# Substitutions in a nanobody against an AlpA family regulator

The nanobody covers a surface formed by an exposed loop and a neighbouring helix on an AlpA family transcriptional regulator from Pseudomonadota. Every structure and binding effect described here is computed, and none is measured.

Target: MSEANTQQPAVGYLRVWDVLGDRKRGIQPLIPVSRTTWWNGVREGKYPKPIKLSERVTVWKRSDIEKLLESIGGVA

Starting nanobody: QVQLQESGGGLVQPGGSLRLSCAASGRISNIDVMSWFRQAPGKEREFVAVASRGNTNLFYADSVQGRFTVSRDDAKNTVYLQMNSLKPEDTAVYYCAIIRAGSGGSLQVYWGQGTQVTVSS

Predicted structure:
Amino acid sequence: MSEANTQQPAVGYLRVWDVLGDRKRGIQPLIPVSRTTWWNGVREGKYPKPIKLSERVTVWKRSDIEKLLESIGGVA
Amino acid sequence: QVQLQESGGGLVQPGGSLRLSCAASGRISNIDVMSWFRQAPGKEREFVAVASRGNTNLFYADSVQGRFTVSRDDAKNTVYLQMNSLKPEDTAVYYCAIIRAGSGGSLQVYWGQGTQVTVSS
Repeated sequence: MSEANTQQPAVGYLRVWDVLGDRKRGIQPLIPVSRTTWWNGVREGKYPKPIKLSERVTVWKRSDIEKLLESIGGVA
Repeated sequence: QVQLQESGGGLVQPGGSLRLSCAASGRISNIDVMSWFRQAPGKEREFVAVASRGNTNLFYADSVQGRFTVSRDDAKNTVYLQMNSLKPEDTAVYYCAIIRAGSGGSLQVYWGQGTQVTVSS
């Protein structure tokens, strides 16, 4: 659905606050780094690249976040 | 010094249930994320589940979604894994892990010794 794809993330996707948390929403992080660290890591290839569902909605595949969590013990 | 102690593993029939516990002790504060991993014989260690502080953010591997439930008791620095509808494919050593923010944007990960879960008829 174009509205679901452009306005709200579909099942199997995470937004940045689903990954890094959001104090206003009471969500604690899955990956406890700052937003600056996260975006630097995305740019450098350390963290998964996002998908833009619309101009205002940027998400990550759930599978990419699962792979990141699997790798966390091996990353210095 | 941080110590992690898992418990609750054992032998169970397919379709059965087990509850794992993992308590963190020692010089530890500000545990951001508590998590479970597992390693089956001949396979690499894989992610199972993670719980953020206050259970406000829970995330599961696709292979266990809907069957396993992770939760934590922050006052006791303890994470639990309720495993239902167990399958032979769930047979593994289950490891508890703590993930904390480190300096310079790094992550610090602390591992437990593991507890064996065997699902067999």

Residues are numbered sequentially along each chain, with no antibody scheme. Substitutions are always in the binder, and each mutant is built on and compared with the current lead, initially the starting nanobody.

## 1. L107→Y

Q: Relative to the current lead, is L107→Y predicted to bind more tightly or more loosely?

A: Neither; predicted affinity is about equal. In CDR3, leucine rests against target P32, V33 and I72, while tyrosine keeps only I72. The contacts do not explain why this costs nothing. The lead stays.

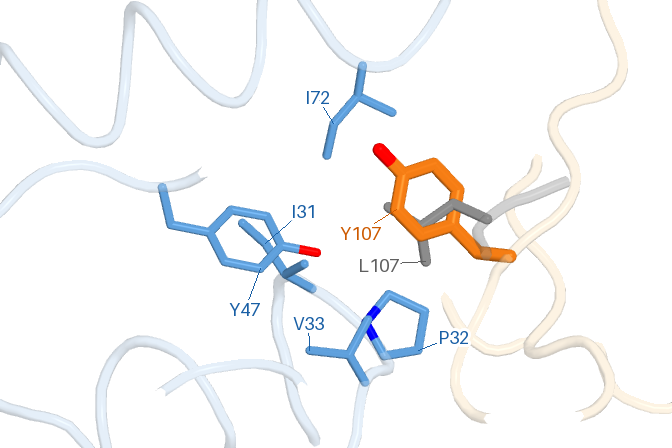
L107→Y beside target I31, P32, V33, Y47 and I72, with the old side chain gray, the new one orange and the target blue. Only one of the repeated predictions is pictured each time, with dashes for its possible hydrogen bonds; the text follows the consensus of the predictions, so the two can differ.

## 2. N30→D/I31→N

Q: Which direction does predicted binding move with N30→D/I31→N?

A: Sharply upward. These CDR1 positions previously had no steady contact; now both graze target Q28, and N31 also brushes target P32. Binder V50 gains target L69, while binder D32 leaves target P32 and binder F47 loses its backbone hydrogen bond to target E70. These small shifts hardly explain the gain, and neither substitution can be credited alone. This mutant becomes the current lead.

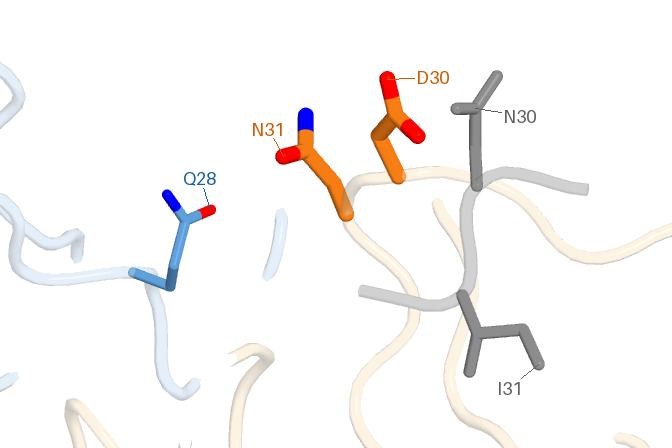
N30→D/I31→N near target Q28, with the old binder overlaid on the new pose.

## 3. T56→K/N57→Y

Q: If we swap in T56→K/N57→Y, is the binder expected to hold the target any differently?

A: Yes, it is predicted to lose much of its hold. In the lead's CDR2, both residues hydrogen-bond to the backbone of target Q28. N57 also bonds to the backbone of target D18 and lies against I27 and L30. The mutant cannot be placed reliably, perhaps because larger side chains disrupt this close polar fit. Both substitutions are dropped.

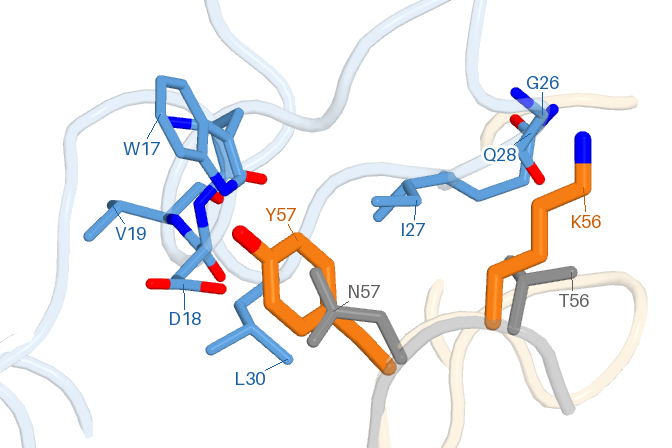
T56→K/N57→Y overlaid on the earlier pose, near target D18, I27, Q28 and L30.

## 4. N31→I/R100→E

Q: Is N31→I/R100→E a tighter or a looser binder in the model?

A: Looser. Restoring isoleucine removes CDR1's light touch on target Q28 and P32, while CDR3 position 100 skims P32 with either charge. Binder D32 regains target P32, and binder V50 loses target L69. The reversion and the charge reversal cannot be separated here, and neither is kept.

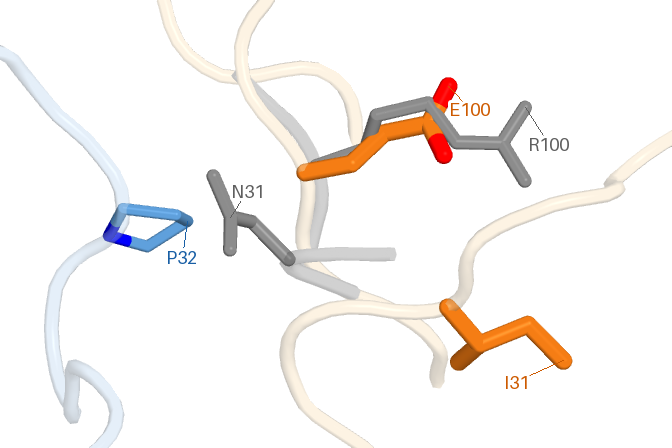
N31→I/R100→E near target P32, with the old binder overlaid on the new pose.

## 5. T56→S/V109→R

Q: Where does computed binding go with T56→S/V109→R?

A: Nowhere; it stays roughly flat. Serine retains threonine's hydroxyl and its bond to the target Q28 backbone. In CDR3, valine only grazes target I72, whereas arginine lies against it and hydrogen-bonds to its backbone. Binder A101 gains target P32, but binder V50 loses target L69. Gains and losses may cancel, and the lead stands.

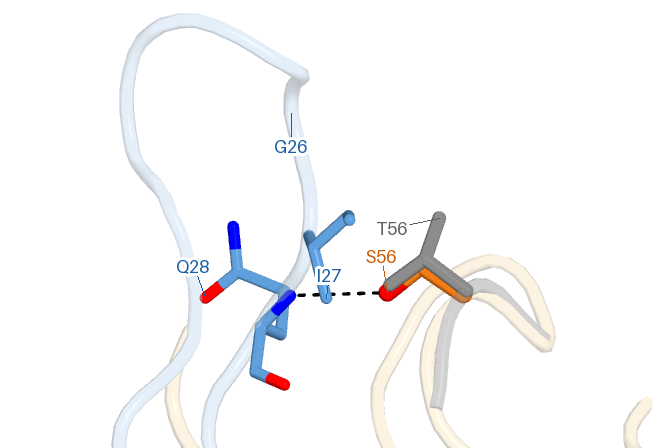
T56→S beside target G26, I27 and Q28.

## 6. V50→F

Q: Does V50→F change the binder's predicted grip?

A: Yes, it weakens greatly. This CDR2 valine sits against target L69, and with phenylalanine no dependable binding pose emerges. The ring is probably too bulky for the space. Valine stays.

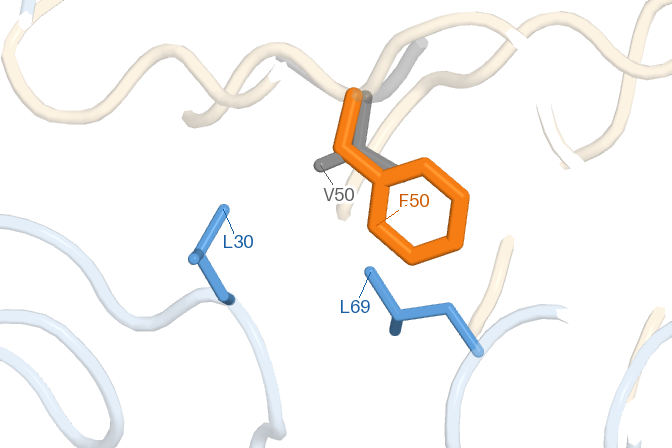
V50→F beside target L30 and L69.

## 7. S52→Y

Q: Against the current lead, is S52→Y expected to be tighter or looser?

A: Much looser. The CDR2 serine nestles against target Q28, which tyrosine only brushes. Binder T56 loses its hydrogen bond to Q28, binder V50 shifts from target L69 to L30, and binder V33 picks up target P29. The large ring seems to push the loops out of register, so serine is retained.

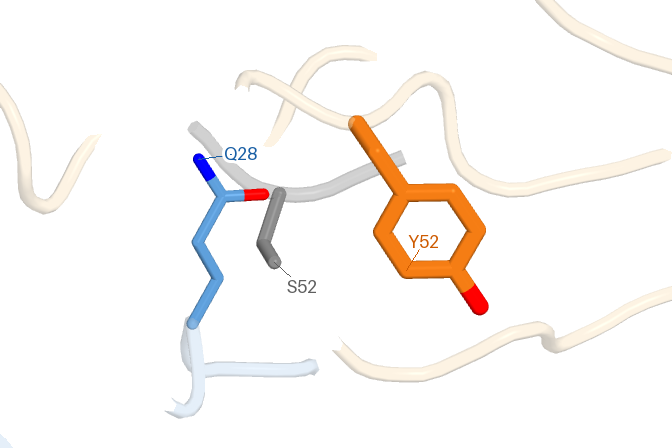
S52→Y near target Q28, with the old binder overlaid on the new pose.

## 8. I99→V

Q: Which way does I99→V move modelled binding?

A: Neither way, to any clear degree. Valine is one carbon shorter but preserves this CDR3 position's contacts with target P32 and I72, suggesting that either branched side chain suffices. Binder F37 and V50 lose target L69 without evident cost. The lead is unchanged.

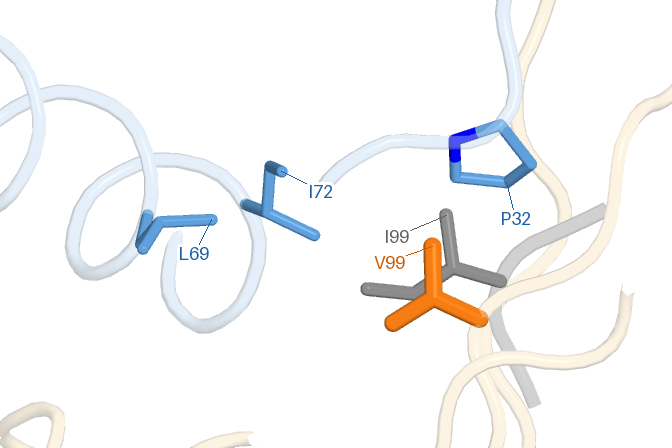
I99→V among target P32, L69 and I72.

## 9. N57→S/V109→Q

Q: With N57→S/V109→Q, is the predicted hold any different?

A: Yes, it is far weaker, and the model finds no trustworthy placement. N57 bonds to the backbone of target D18 and Q28, a bridge that serine may be too short to make. V109 only skims target I72 and accepts arginine in mutant 5. Suspicion therefore falls on position 57, although it is not tested alone. The pair is discarded.

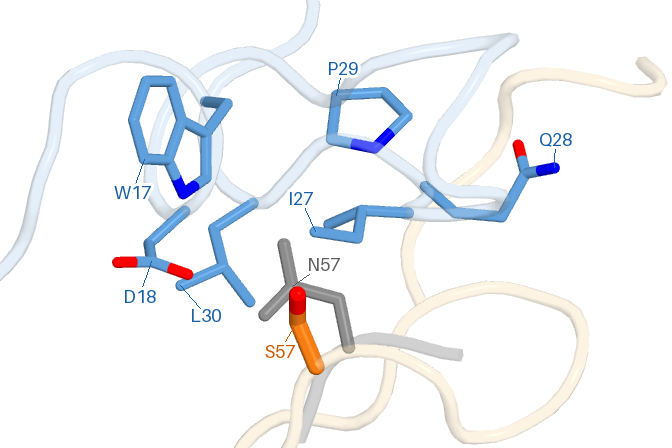
N57→S near target D18, I27, Q28 and L30.

## 10. T56→L

Q: Does T56→L make a tighter or a looser binder, as predicted?

A: Looser. Leucine touches target Q28 but has no hydroxyl to bond with its backbone, and binder N57 loses contact with target I27. Nonpolar contact appears to be a poor replacement for that hydrogen bond. Threonine stays.

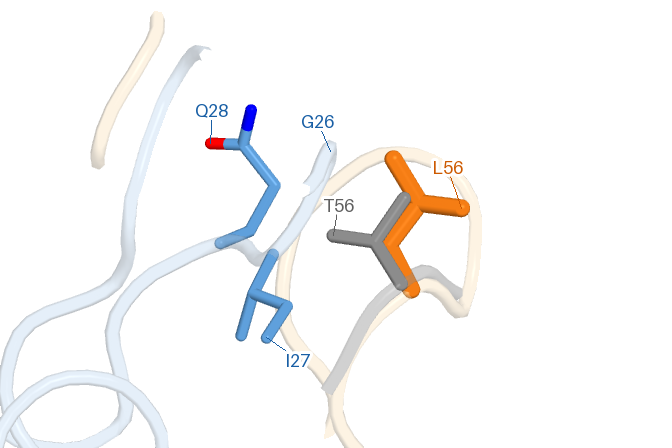
T56→L beside target G26, I27 and Q28.

## 11. T56→R

Q: In which direction is binding expected to move with T56→R?

A: Downward. Arginine likewise leans on target Q28 without the backbone bond, and binder N57 again loses target I27. Arginine can donate hydrogen bonds, but its donors probably lie too far out. Together with the serine mutant, this points to a short hydroxyl side chain here. The lead is retained.

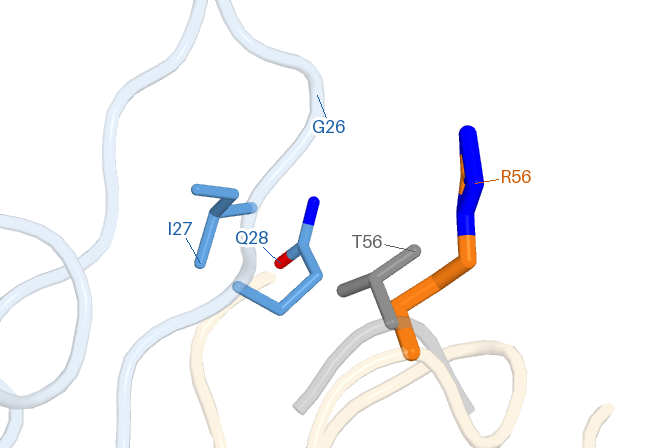
T56→R beside target G26, I27 and Q28.

## 12. V33→L/G105→P

Q: If we introduce V33→L/G105→P, does the modelled hold change?

A: Yes, it falls steeply. In CDR1, valine meets target L30 and P32, while leucine keeps only L30. In CDR3, proline grazes target V33, T37, K46 and Y47, as glycine does. Binder L107 loses target V33 and binder V50 loses target L69, though binder A101 gains target P32. Either added bulk or a stiffened loop could be responsible. Neither substitution carries forward.

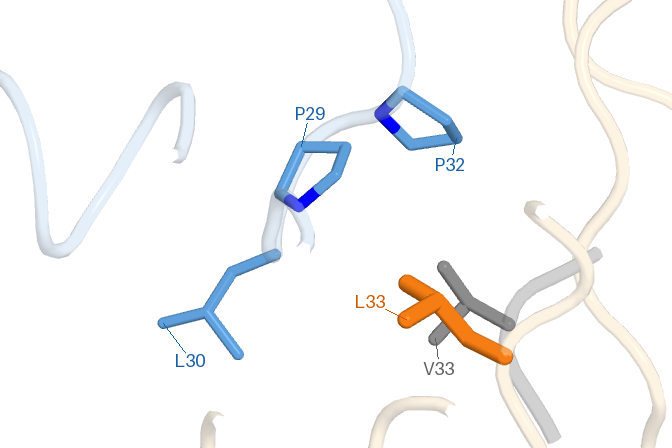
V33→L near target P29, L30 and P32.

## 13. N31→Y

Q: Compared with the current lead, is N31→Y predicted to be tighter or looser?

A: Neither; it is about level. Asparagine lightly touches target Q28 and P32, whereas tyrosine settles against Q28 and P29. This CDR1 position seems to have room for a ring, but fuller contact brings no clear benefit. Asparagine remains.

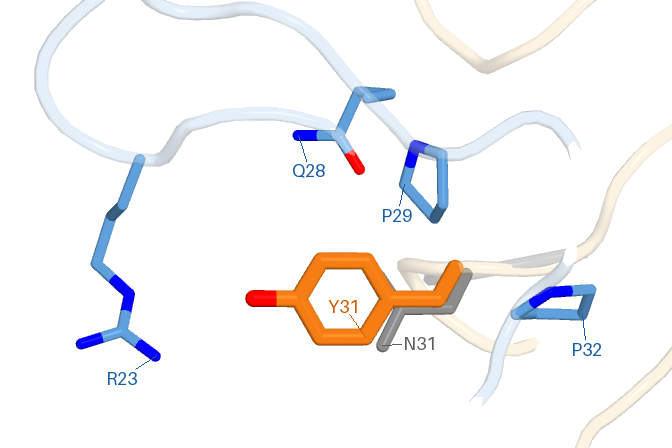
N31→Y near target R23, Q28, P29 and P32.

## 14. V50→I/A101→V

Q: Which direction does computed binding take with V50→I/A101→V?

A: Steeply downward. Isoleucine trades valine's firm contact with target L69 for glancing ones with L30 and L69. CDR3 position 101 brushes target P32 before and after. Crowding at position 50 would agree with the phenylalanine result, but A101→V may contribute too. Both are dropped.

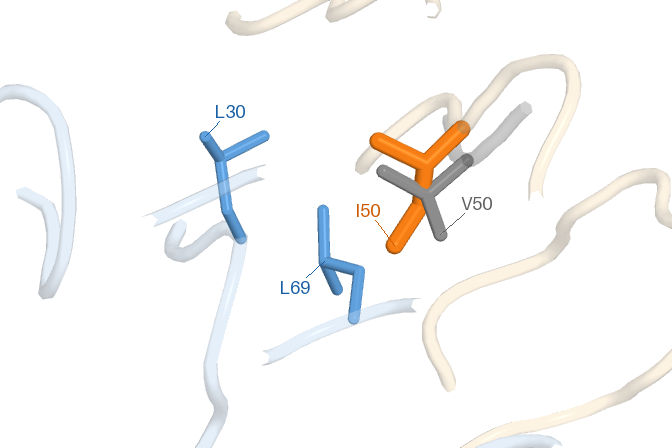
V50→I beside target L30 and L69.

## 15. F59→A

Q: Is the binder expected to hold on differently with F59→A?

A: Yes, far less well, with no reliable pose. This CDR2 ring sits among target L14, L30, I65 and L69 and against R62 and E66, linking the target's loop and helix. Alanine presumably leaves that largely hydrophobic pocket empty. Phenylalanine stays.

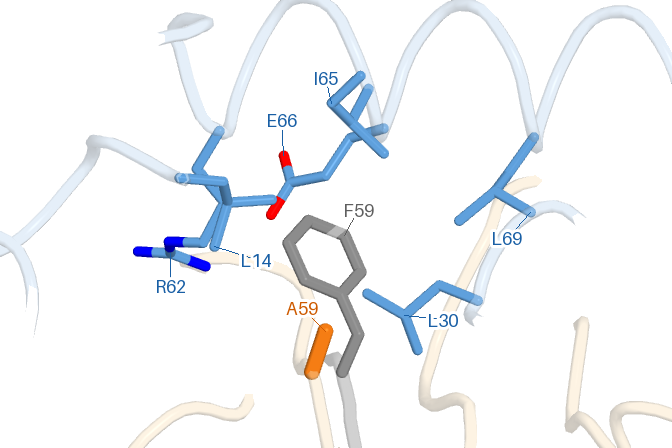
F59→A among target L14, L30, R62, I65, E66 and L69.

## 16. L107→F

Q: Relative to the current lead, is L107→F a tighter or a looser predicted binder?

A: Tighter. Phenylalanine keeps leucine's contacts with target P32, V33 and I72 and adds target I31 and Y47. The backbones of binder G104 and G105 gain hydrogen bonds to target K46 and Y47 respectively, although binder V33 loses target P32. The ring seems to fill a nonpolar hollow. Tyrosine, tried on the starting nanobody, gives no such gain, perhaps because its hydroxyl fits poorly there. This mutant becomes the current lead.

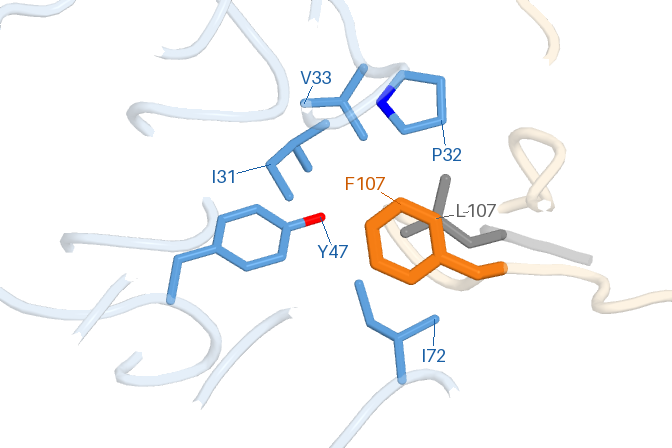
L107→F among target I31, P32, V33, Y47 and I72.

## What the predictions favor

The best design carries N30→D/I31→N/L107→F. It has a confidently modelled interface and is predicted to bind far better than the start.

Final nanobody: QVQLQESGGGLVQPGGSLRLSCAASGRISDNDVMSWFRQAPGKEREFVAVASRGNTNLFYADSVQGRFTVSRDDAKNTVYLQMNSLKPEDTAVYYCAIIRAGSGGSFQVYWGQGTQVTVSS

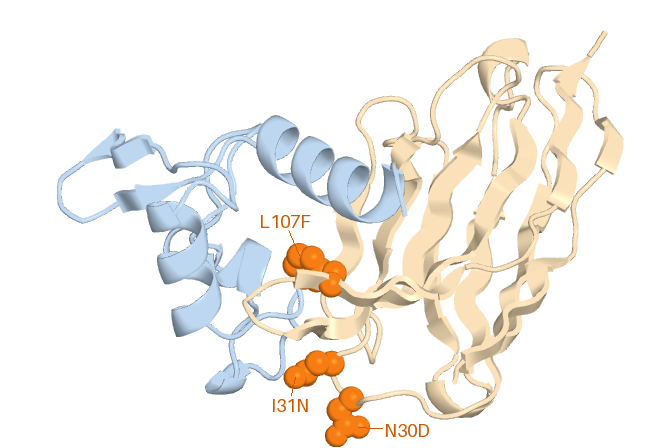
The final complex, with the target pale blue, the binder pale orange and side chains that differ from the start as orange spheres.

The predictions favor hydrophobic side chains at two sites: binder F59 between the target's loop and helix, and binder F107 among target I31, P32, V33, Y47 and I72. Nearby, binder position 99 accepts isoleucine or valine. Framework residues add contacts that no mutant tests, including binder F37 and F47 against target L69 and a salt bridge from binder D62 to target R62.

Along the target loop, the model prefers compact polar residues: serine at binder position 52, threonine or probably serine at 56, and asparagine at 57, with the last two bonding to target backbone. The binder's D30/N31 pair is worth keeping, although its contacts do not explain the benefit.

The predictions argue against enlarging binder V50 or S52, shrinking F59, giving up the backbone bonds from positions 56 and 57, or combining V33→L with G105→P. Extra contact alone, as with tyrosine at binder position 31, does not ensure better predicted binding.